The target was a type I restriction modification DNA specificity domain-containing protein from Metamycoplasmataceae.

Target sequence: MKKLMNYAIYSNEKLSIDGLDVFYVGVENILPNKKGIKPSSFVPKTGKYTKFEKYDILLGNIGPYLKKIWLADKTGLASPDVLVIKPLESRFGKYIYAHLLNDVFFKYAMLGVKGSILPRCDKNHIMNYSIPDVKNKEKIGDFIYFINKKIEINNKINDNLFV

Starting nanobody (VHH) binder, numbered sequentially along the chain: EVQLVESGGGLVQPGGSLRLSCVGSGRIDKSYSVGWYRQAPGQEPEFLARISTSGKLNYADSVKGRFTISRDLAKSTVYLQMDYLKPEDTAVYYCNAINWPTLKEAWGQGTQVTVSS

Predicted complex (target, then binder):
Amino acid sequence: MKKLMNYAIYSNEKLSIDGLDVFYVGVENILPNKKGIKPSSFVPKTGKYTKFEKYDILLGNIGPYLKKIWLADKTGLASPDVLVIKPLESRFGKYIYAHLLNDVFFKYAMLGVKGSILPRCDKNHIMNYSIPDVKNKEKIGDFIYFINKKIEINNKINDNLFV
Amino acid sequence: EVQLVESGGGLVQPGGSLRLSCVGSGRIDKSYSVGWYRQAPGQEPEFLARISTSGKLNYADSVKGRFTISRDLAKSTVYLQMDYLKPEDTAVYYCNAINWPTLKEAWGQGTQVTVSS
Repeated sequence: MKKLMNYAIYSNEKLSIDGLDVFYVGVENILPNKKGIKPSSFVPKTGKYTKFEKYDILLGNIGPYLKKIWLADKTGLASPDVLVIKPLESRFGKYIYAHLLNDVFFKYAMLGVKGSILPRCDKNHIMNYSIPDVKNKEKIGDFIYFINKKIEINNKINDNLFV
Repeated sequence: EVQLVESGGGLVQPGGSLRLSCVGSGRIDKSYSVGWYRQAPGQEPEFLARISTSGKLNYADSVKGRFTISRDLAKSTVYLQMDYLKPEDTAVYYCNAINWPTLKEAWGQGTQVTVSS
């Protein structure tokens, strides 16, 4: 059992958007209840935004109870209201993500929030979250990610079948 | 990994023109977005113009109509044509390249432009 900080850091690398064609993720694009992201038609014209890469974990900074989380499948820029958790080794990104998908994590994150109306994540508190230190992290992460993707697809099918 | 070198700066009278060049040491192809910035002493860098990976052109309002960005992919060169120059255009001019999809950024060392009689 090791703390999240032993597996990941926050990405703080920023890029000025200045006329770029770029994939952008705002907190509103991360769906609640662990449902991934939705397409965005909006890209800011100016400002500096956090870079993220494939296997980075994007977490909504406001309202951990909303469970806004996404494992990045490509490179892009994120809103300041999105926490970018960068695995120290990208091959463990799915493993880390699998543990952060657990409701136990979001309950833990709520214990550290700041503010009463729009509670914000405490970045240091999140990095103190404990996850198992097992030998086959990459294979376990790949397997759990595959299972969660099958569940997500089946839930979309079932939602479309029931009125 | 791409290194950029600006050239074409110098002293010019008000109302004159200059053409800046930005040359990459590696290939600057359509996977790069290239832009121009300037910085006068004691000021923050100002965005001027960018050609995106899709070829879309973007200009800051301060230079629209006077400055034109273009590129020559065969020569790995991006140009900034600056017309009807004013004393307030005096600055060090930098080119910037951003790779898609890595978003890795490269800057040149800059070229001085001085508009003075």

All structures and binding outcomes described here were computational predictions, not measurements.

The first candidate introduced S52R+L103K into the starting design, which served as the reference. Binder Ser52 in CDR2 had hydrogen-bonded to target Asp21. Binder Leu103 in CDR3 had rested against target Leu15, Val22, Lys51, Thr75, Gly76 and Leu77, with a backbone hydrogen bond to Lys51. The candidate's predicted affinity decreased sharply, and no reliable binding geometry emerged. A charge in this largely nonpolar patch may have been costly, although the two mutations were not separated.

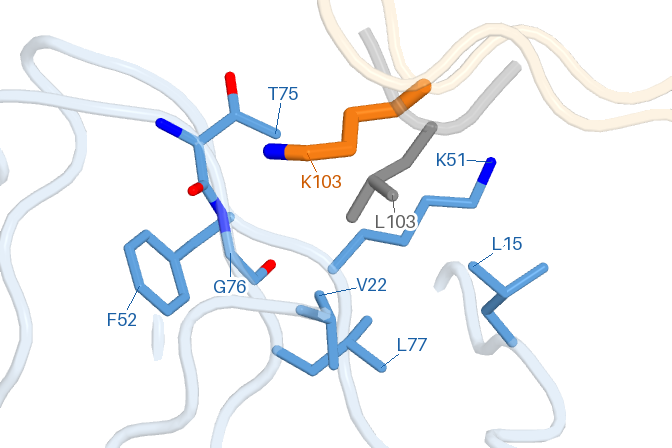
L103K overlaid on the reference pose, with the old side chain in gray, the new one in orange and target residues, including Leu15, Val22 and Leu77, in blue. Dashes in these pictures mark polar contacts in a single prediction; only those that persist from model to model count as bonds in the text.

L103N changed only the leucine occupying that patch. Compared with the reference, the candidate was predicted to bind far more weakly. It could not be placed on the target with confidence, suggesting that a polar amide could not replace the leucine's hydrophobic packing.

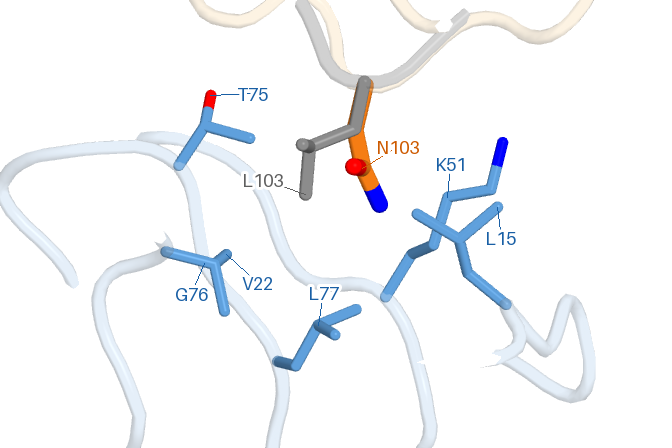
L103N overlaid on the reference pose near target Leu15, Val22 and Leu77.

In R50A+K104W, the original CDR2 Arg50 had hydrogen-bonded to the backbone of target Asp18 and lain against Gly19 and Leu20, whereas CDR3 Lys104 had only grazed target Lys51. The pair was computed to be highly unfavorable for binding, and its contacts were uncertain. Losing the arginine's reach to this target loop was a plausible cause, but the added tryptophan could have contributed.

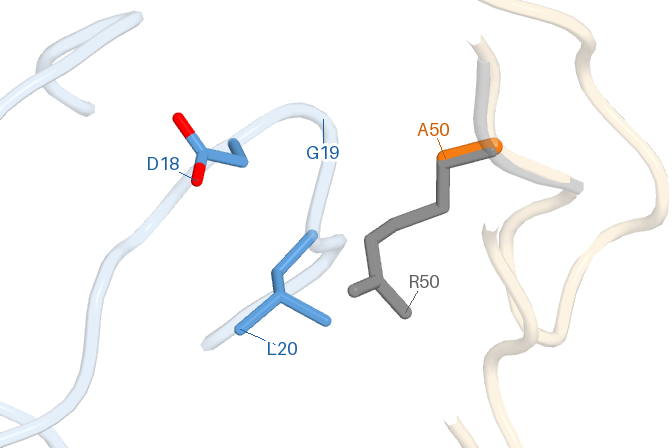
R50A overlaid on the reference pose beside target Asp18, Gly19 and Leu20.

S52Y+L103F placed aromatic rings where the binder's serine had bonded to target Asp21 and its leucine had met the nonpolar patch. Modelled affinity fell steeply, with no well-defined complex. Phenylalanine preserved hydrophobicity, so excess bulk at either site was a possible explanation.

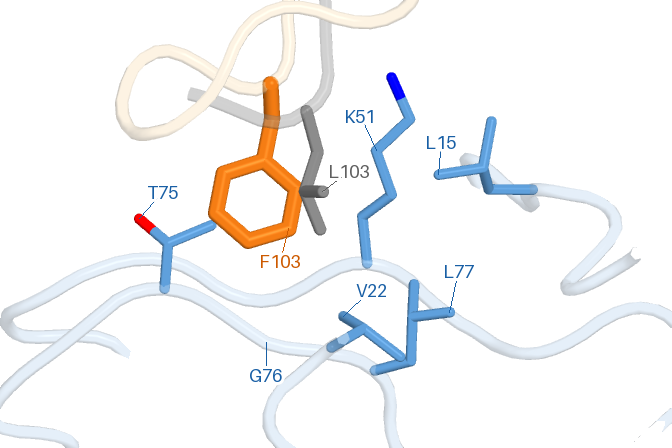
L103F overlaid on the reference pose near target Leu15, Val22 and Thr75.

I98W+L103Y enlarged the same leucine together with CDR3 Ile98, which had contacted target Leu15 and Leu20. Relative to the reference, much weaker binding was predicted. No dependable pose was obtained; two large rings may have crowded the space around target Leu15.

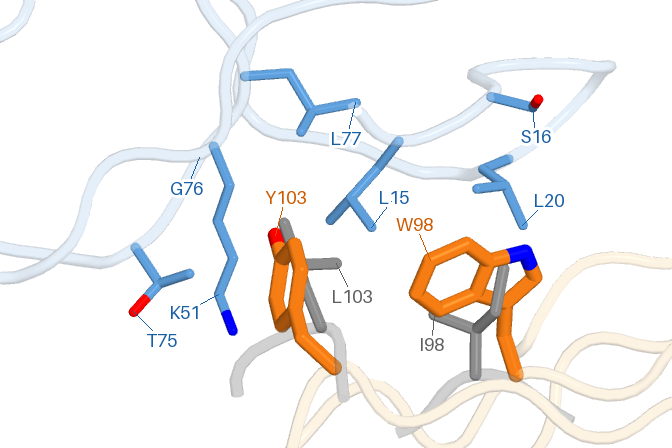
I98W+L103Y with target Leu15, Ser16, Leu20 and Leu77.

W100L replaced a CDR3 tryptophan that had leaned on target Val22. The mutation was predicted to be favorable for binding, and this candidate became the reference. Binder Leu100 kept the Val22 contact, while binder Ser54 lost its hydrogen bond to target Asp21. The large indole thus appeared dispensable, but the contacts did not explain the gain.

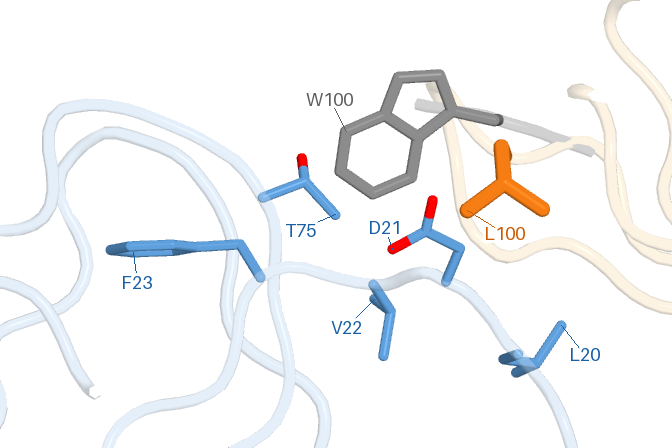
W100L with target Leu20, Asp21, Val22 and Phe23.

S33A+N58T altered CDR1 Ser33, which had brushed target Leu20, and CDR2 Asn58, which had touched target Gly19 and hydrogen-bonded to its backbone. Predicted affinity increased, and both mutations were carried forward. Binder Ala33 remained marginal to the interface, Thr58 met target Gly19 without the hydrogen bond, and binder Ser54 regained its bond to target Asp21. CDR2 may have settled more favorably against the target loop, although neither mutation could be credited alone.

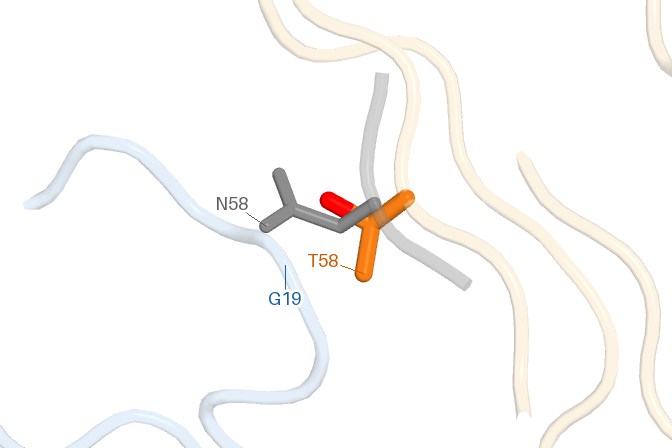
N58T beside target Gly19.

T58A+L103G shortened the binder's threonine next to target Gly19 and removed the leucine side chain from the nonpolar patch. Against the updated reference, the candidate was expected to bind far more weakly. Its position on the target was unresolved. Glycine probably left the patch uncovered and may have loosened CDR3, while the effect of the alanine was unknown.

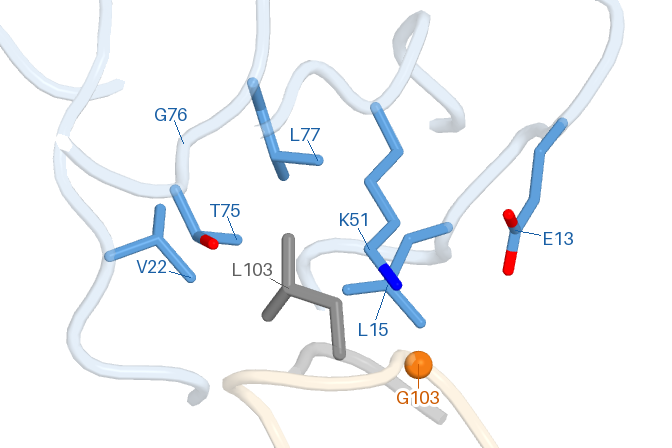
L103G with target Leu15, Val22, Lys51 and Leu77.

K56V+L103K exchanged CDR2 Lys56, which had made only glancing contact with target Asp21, and again put lysine in place of the patch-covering leucine. The combination was modelled as strongly unfavorable for binding and gave no trustworthy pose. As before, burying a positive charge close to target Lys51 was a likely penalty.

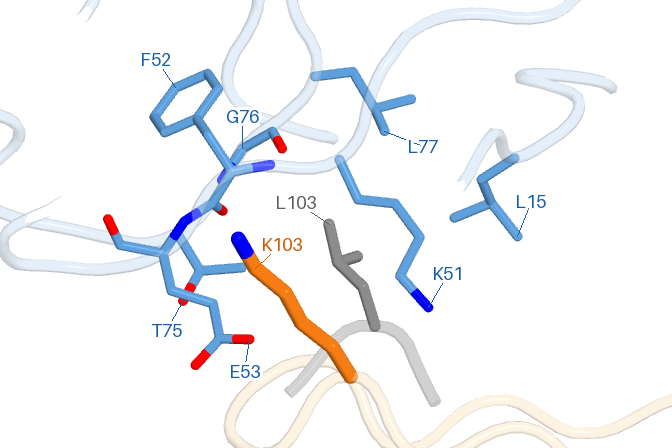
L103K overlaid on the reference pose near target Leu15, Lys51 and Leu77.

R50T+L103Y changed both the binder arginine that spanned target Asp18 to Leu20 and the leucine adjoining target Leu15 and Val22. Computed affinity decreased greatly, and new contacts could not be assigned. Threonine was probably too short to stand in for arginine, and tyrosine may have fitted the patch poorly.

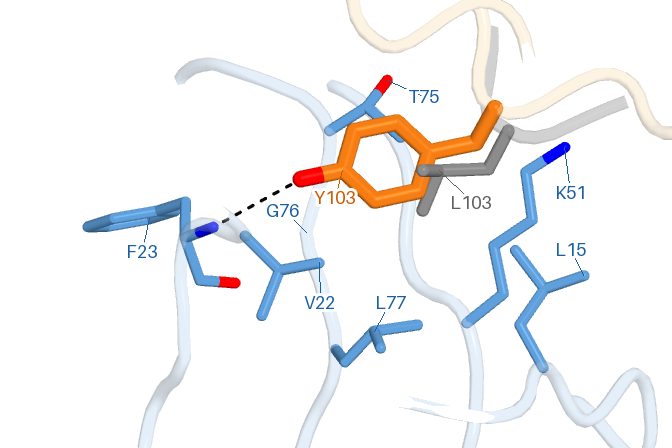
L103Y with target Leu15, Val22, Phe23 and Leu77.

S52M+L100H replaced the binder's serine bonded to target Asp21 and its leucine touching target Val22. This candidate was predicted to bind more weakly than the reference. Binder Met52 lay against target Leu20 and Asp21, and binder His100 hydrogen-bonded to the Asp21 backbone. However, the bonds from binder positions 52 and 54 to Asp21 disappeared, as did the backbone bond from binder Leu103 to target Lys51. Depriving the aspartate of its hydroxyl partners may have outweighed the new contacts.

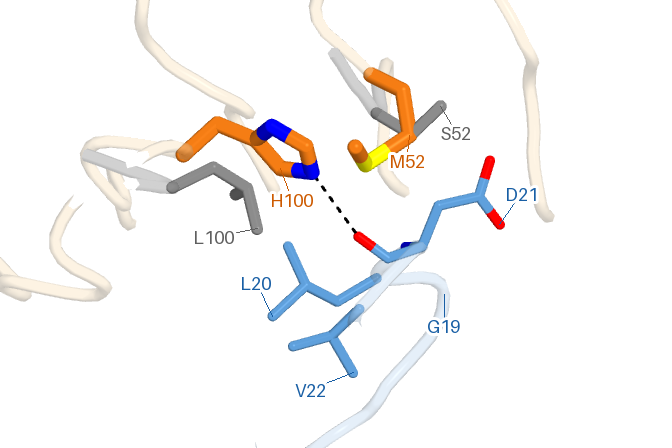
S52M+L100H with target Gly19, Leu20, Asp21 and Val22.

N99K+L100Y changed CDR3 Asn99, which had no persistent target contact, and its neighbor Leu100, which had rested on target Val22. The pair was predicted to favor binding and entered the reference. Binder Lys99 likewise made no stable contact, whereas Tyr100 packed against target Asp21 and hydrogen-bonded to its backbone. Binder Ser54 added a bond from its own backbone to Asp21, while binder Pro101 and Leu103 lost backbone bonds to target Thr75 and Lys51, respectively. Histidine at position 100 had also bonded to the Asp21 backbone, so the gain may have reflected fuller engagement of the aspartate with both serines retained. A contribution from Lys99 was not excluded.

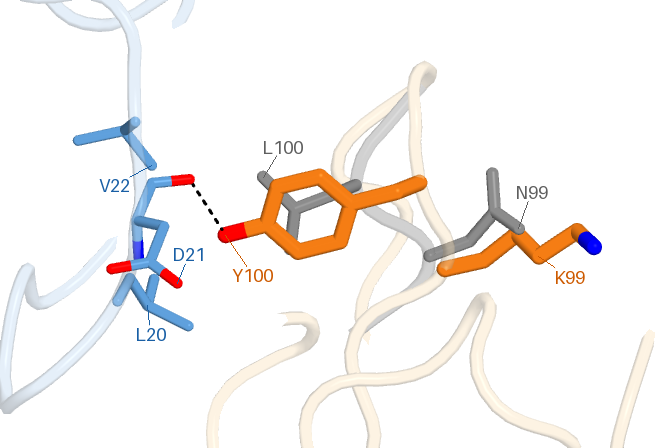
N99K+L100Y with target Leu20, Asp21 and Val22.

A33L+R50Y enlarged the binder alanine at the edge of target Leu20 and replaced the arginine bonded to the target Asp18 backbone. Predicted affinity dropped markedly, leaving no credible arrangement of the complex. Like alanine and threonine, tyrosine may have failed to reproduce the arginine's interactions, although crowding by binder Leu33 was also possible.

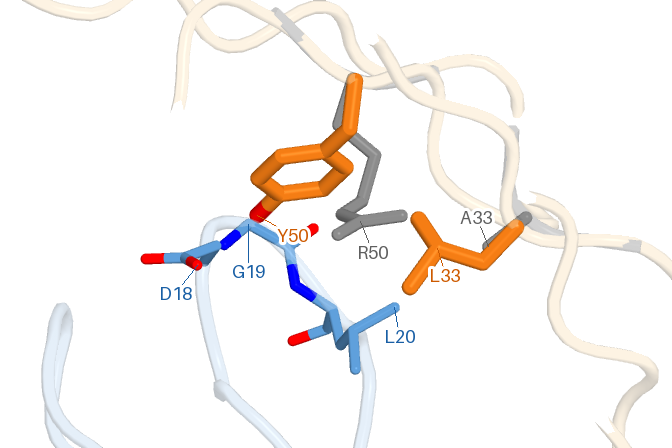
A33L+R50Y overlaid on the reference pose beside target Asp18, Gly19 and Leu20.

K30R substituted a CDR1 lysine that had made no lasting contact with the target. Candidate and reference were predicted to bind about equally well, and the mutation was not retained. Binder Arg30 also formed no steady contact, consistent with a tolerated, charge-preserving exchange outside the interface, although the backbone bond from binder Ser54 to target Asp21 was lost.

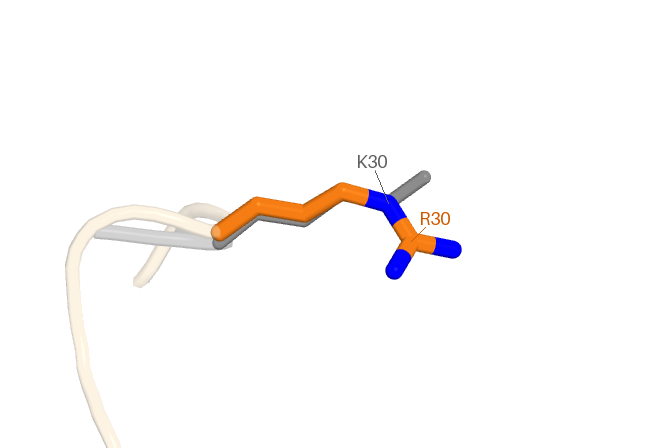
K30R, with no target residue near enough to be drawn.

L103I+E105I altered binder Leu103, then in contact with target Leu15, Val22, Thr75, Gly76 and Leu77, and binder Glu105, which had adjoined target Leu15. The pair was computed to be very unfavorable for binding. Binder Ile103 recovered the backbone bond to target Lys51 but packed only against Thr75. Binder Ile105 still touched target Leu15, binder Ile98 no longer did, and binder Thr53 gained a hydrogen bond to target Asp21. Isoleucine branches closer to the backbone than leucine and may have covered the patch too poorly for the added bonds to compensate, although its effect was not isolated.

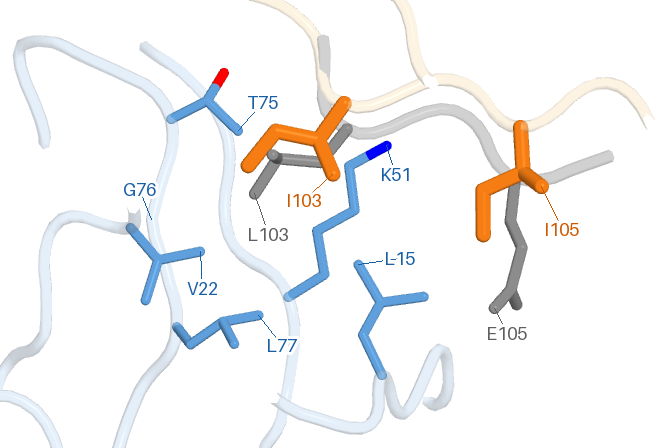
L103I+E105I with target Leu15, Val22, Lys51 and Thr75.

The best design overall carried S33A+N58T+N99K+W100Y relative to the start. It was predicted to bind far better than the starting nanobody, with moderate confidence in the modelled interface.

Final sequence: EVQLVESGGGLVQPGGSLRLSCVGSGRIDKSYAVGWYRQAPGQEPEFLARISTSGKLTYADSVKGRFTISRDLAKSTVYLQMDYLKPEDTAVYYCNAIKYPTLKEAWGQGTQVTVSS

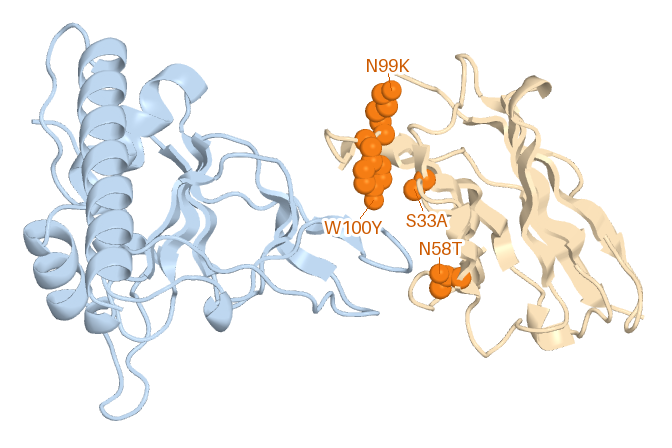
The final complex, with the target in pale blue, the binder in pale orange and side chains differing from the start as orange spheres.

Taken together, the predictions favored a binder that combined close nonpolar packing with polar recognition of the target loop from Asp18 to Val22. In CDR3, this meant leucine at 103 over target Leu15, Val22 and Leu77, supported by binder Ile98 and Glu105. Along the loop, framework Tyr37 and Phe47 met target Asp18, the long binder Arg50 reached that residue's backbone, and the compact binder Thr58 lay against target Gly19. Target Asp21 was best surrounded by small hydroxyl side chains at binder positions 52 and 54, a salt bridge from Lys56 and a tyrosine at 100.

The predictions argued against replacing binder Leu103, since every charged, polar, aromatic, glycine or isoleucine substitute accompanied a large loss, although only asparagine was tested alone. On the evidence of paired mutations, they also disfavored removing binder Arg50 or placing a bulky side chain at position 52.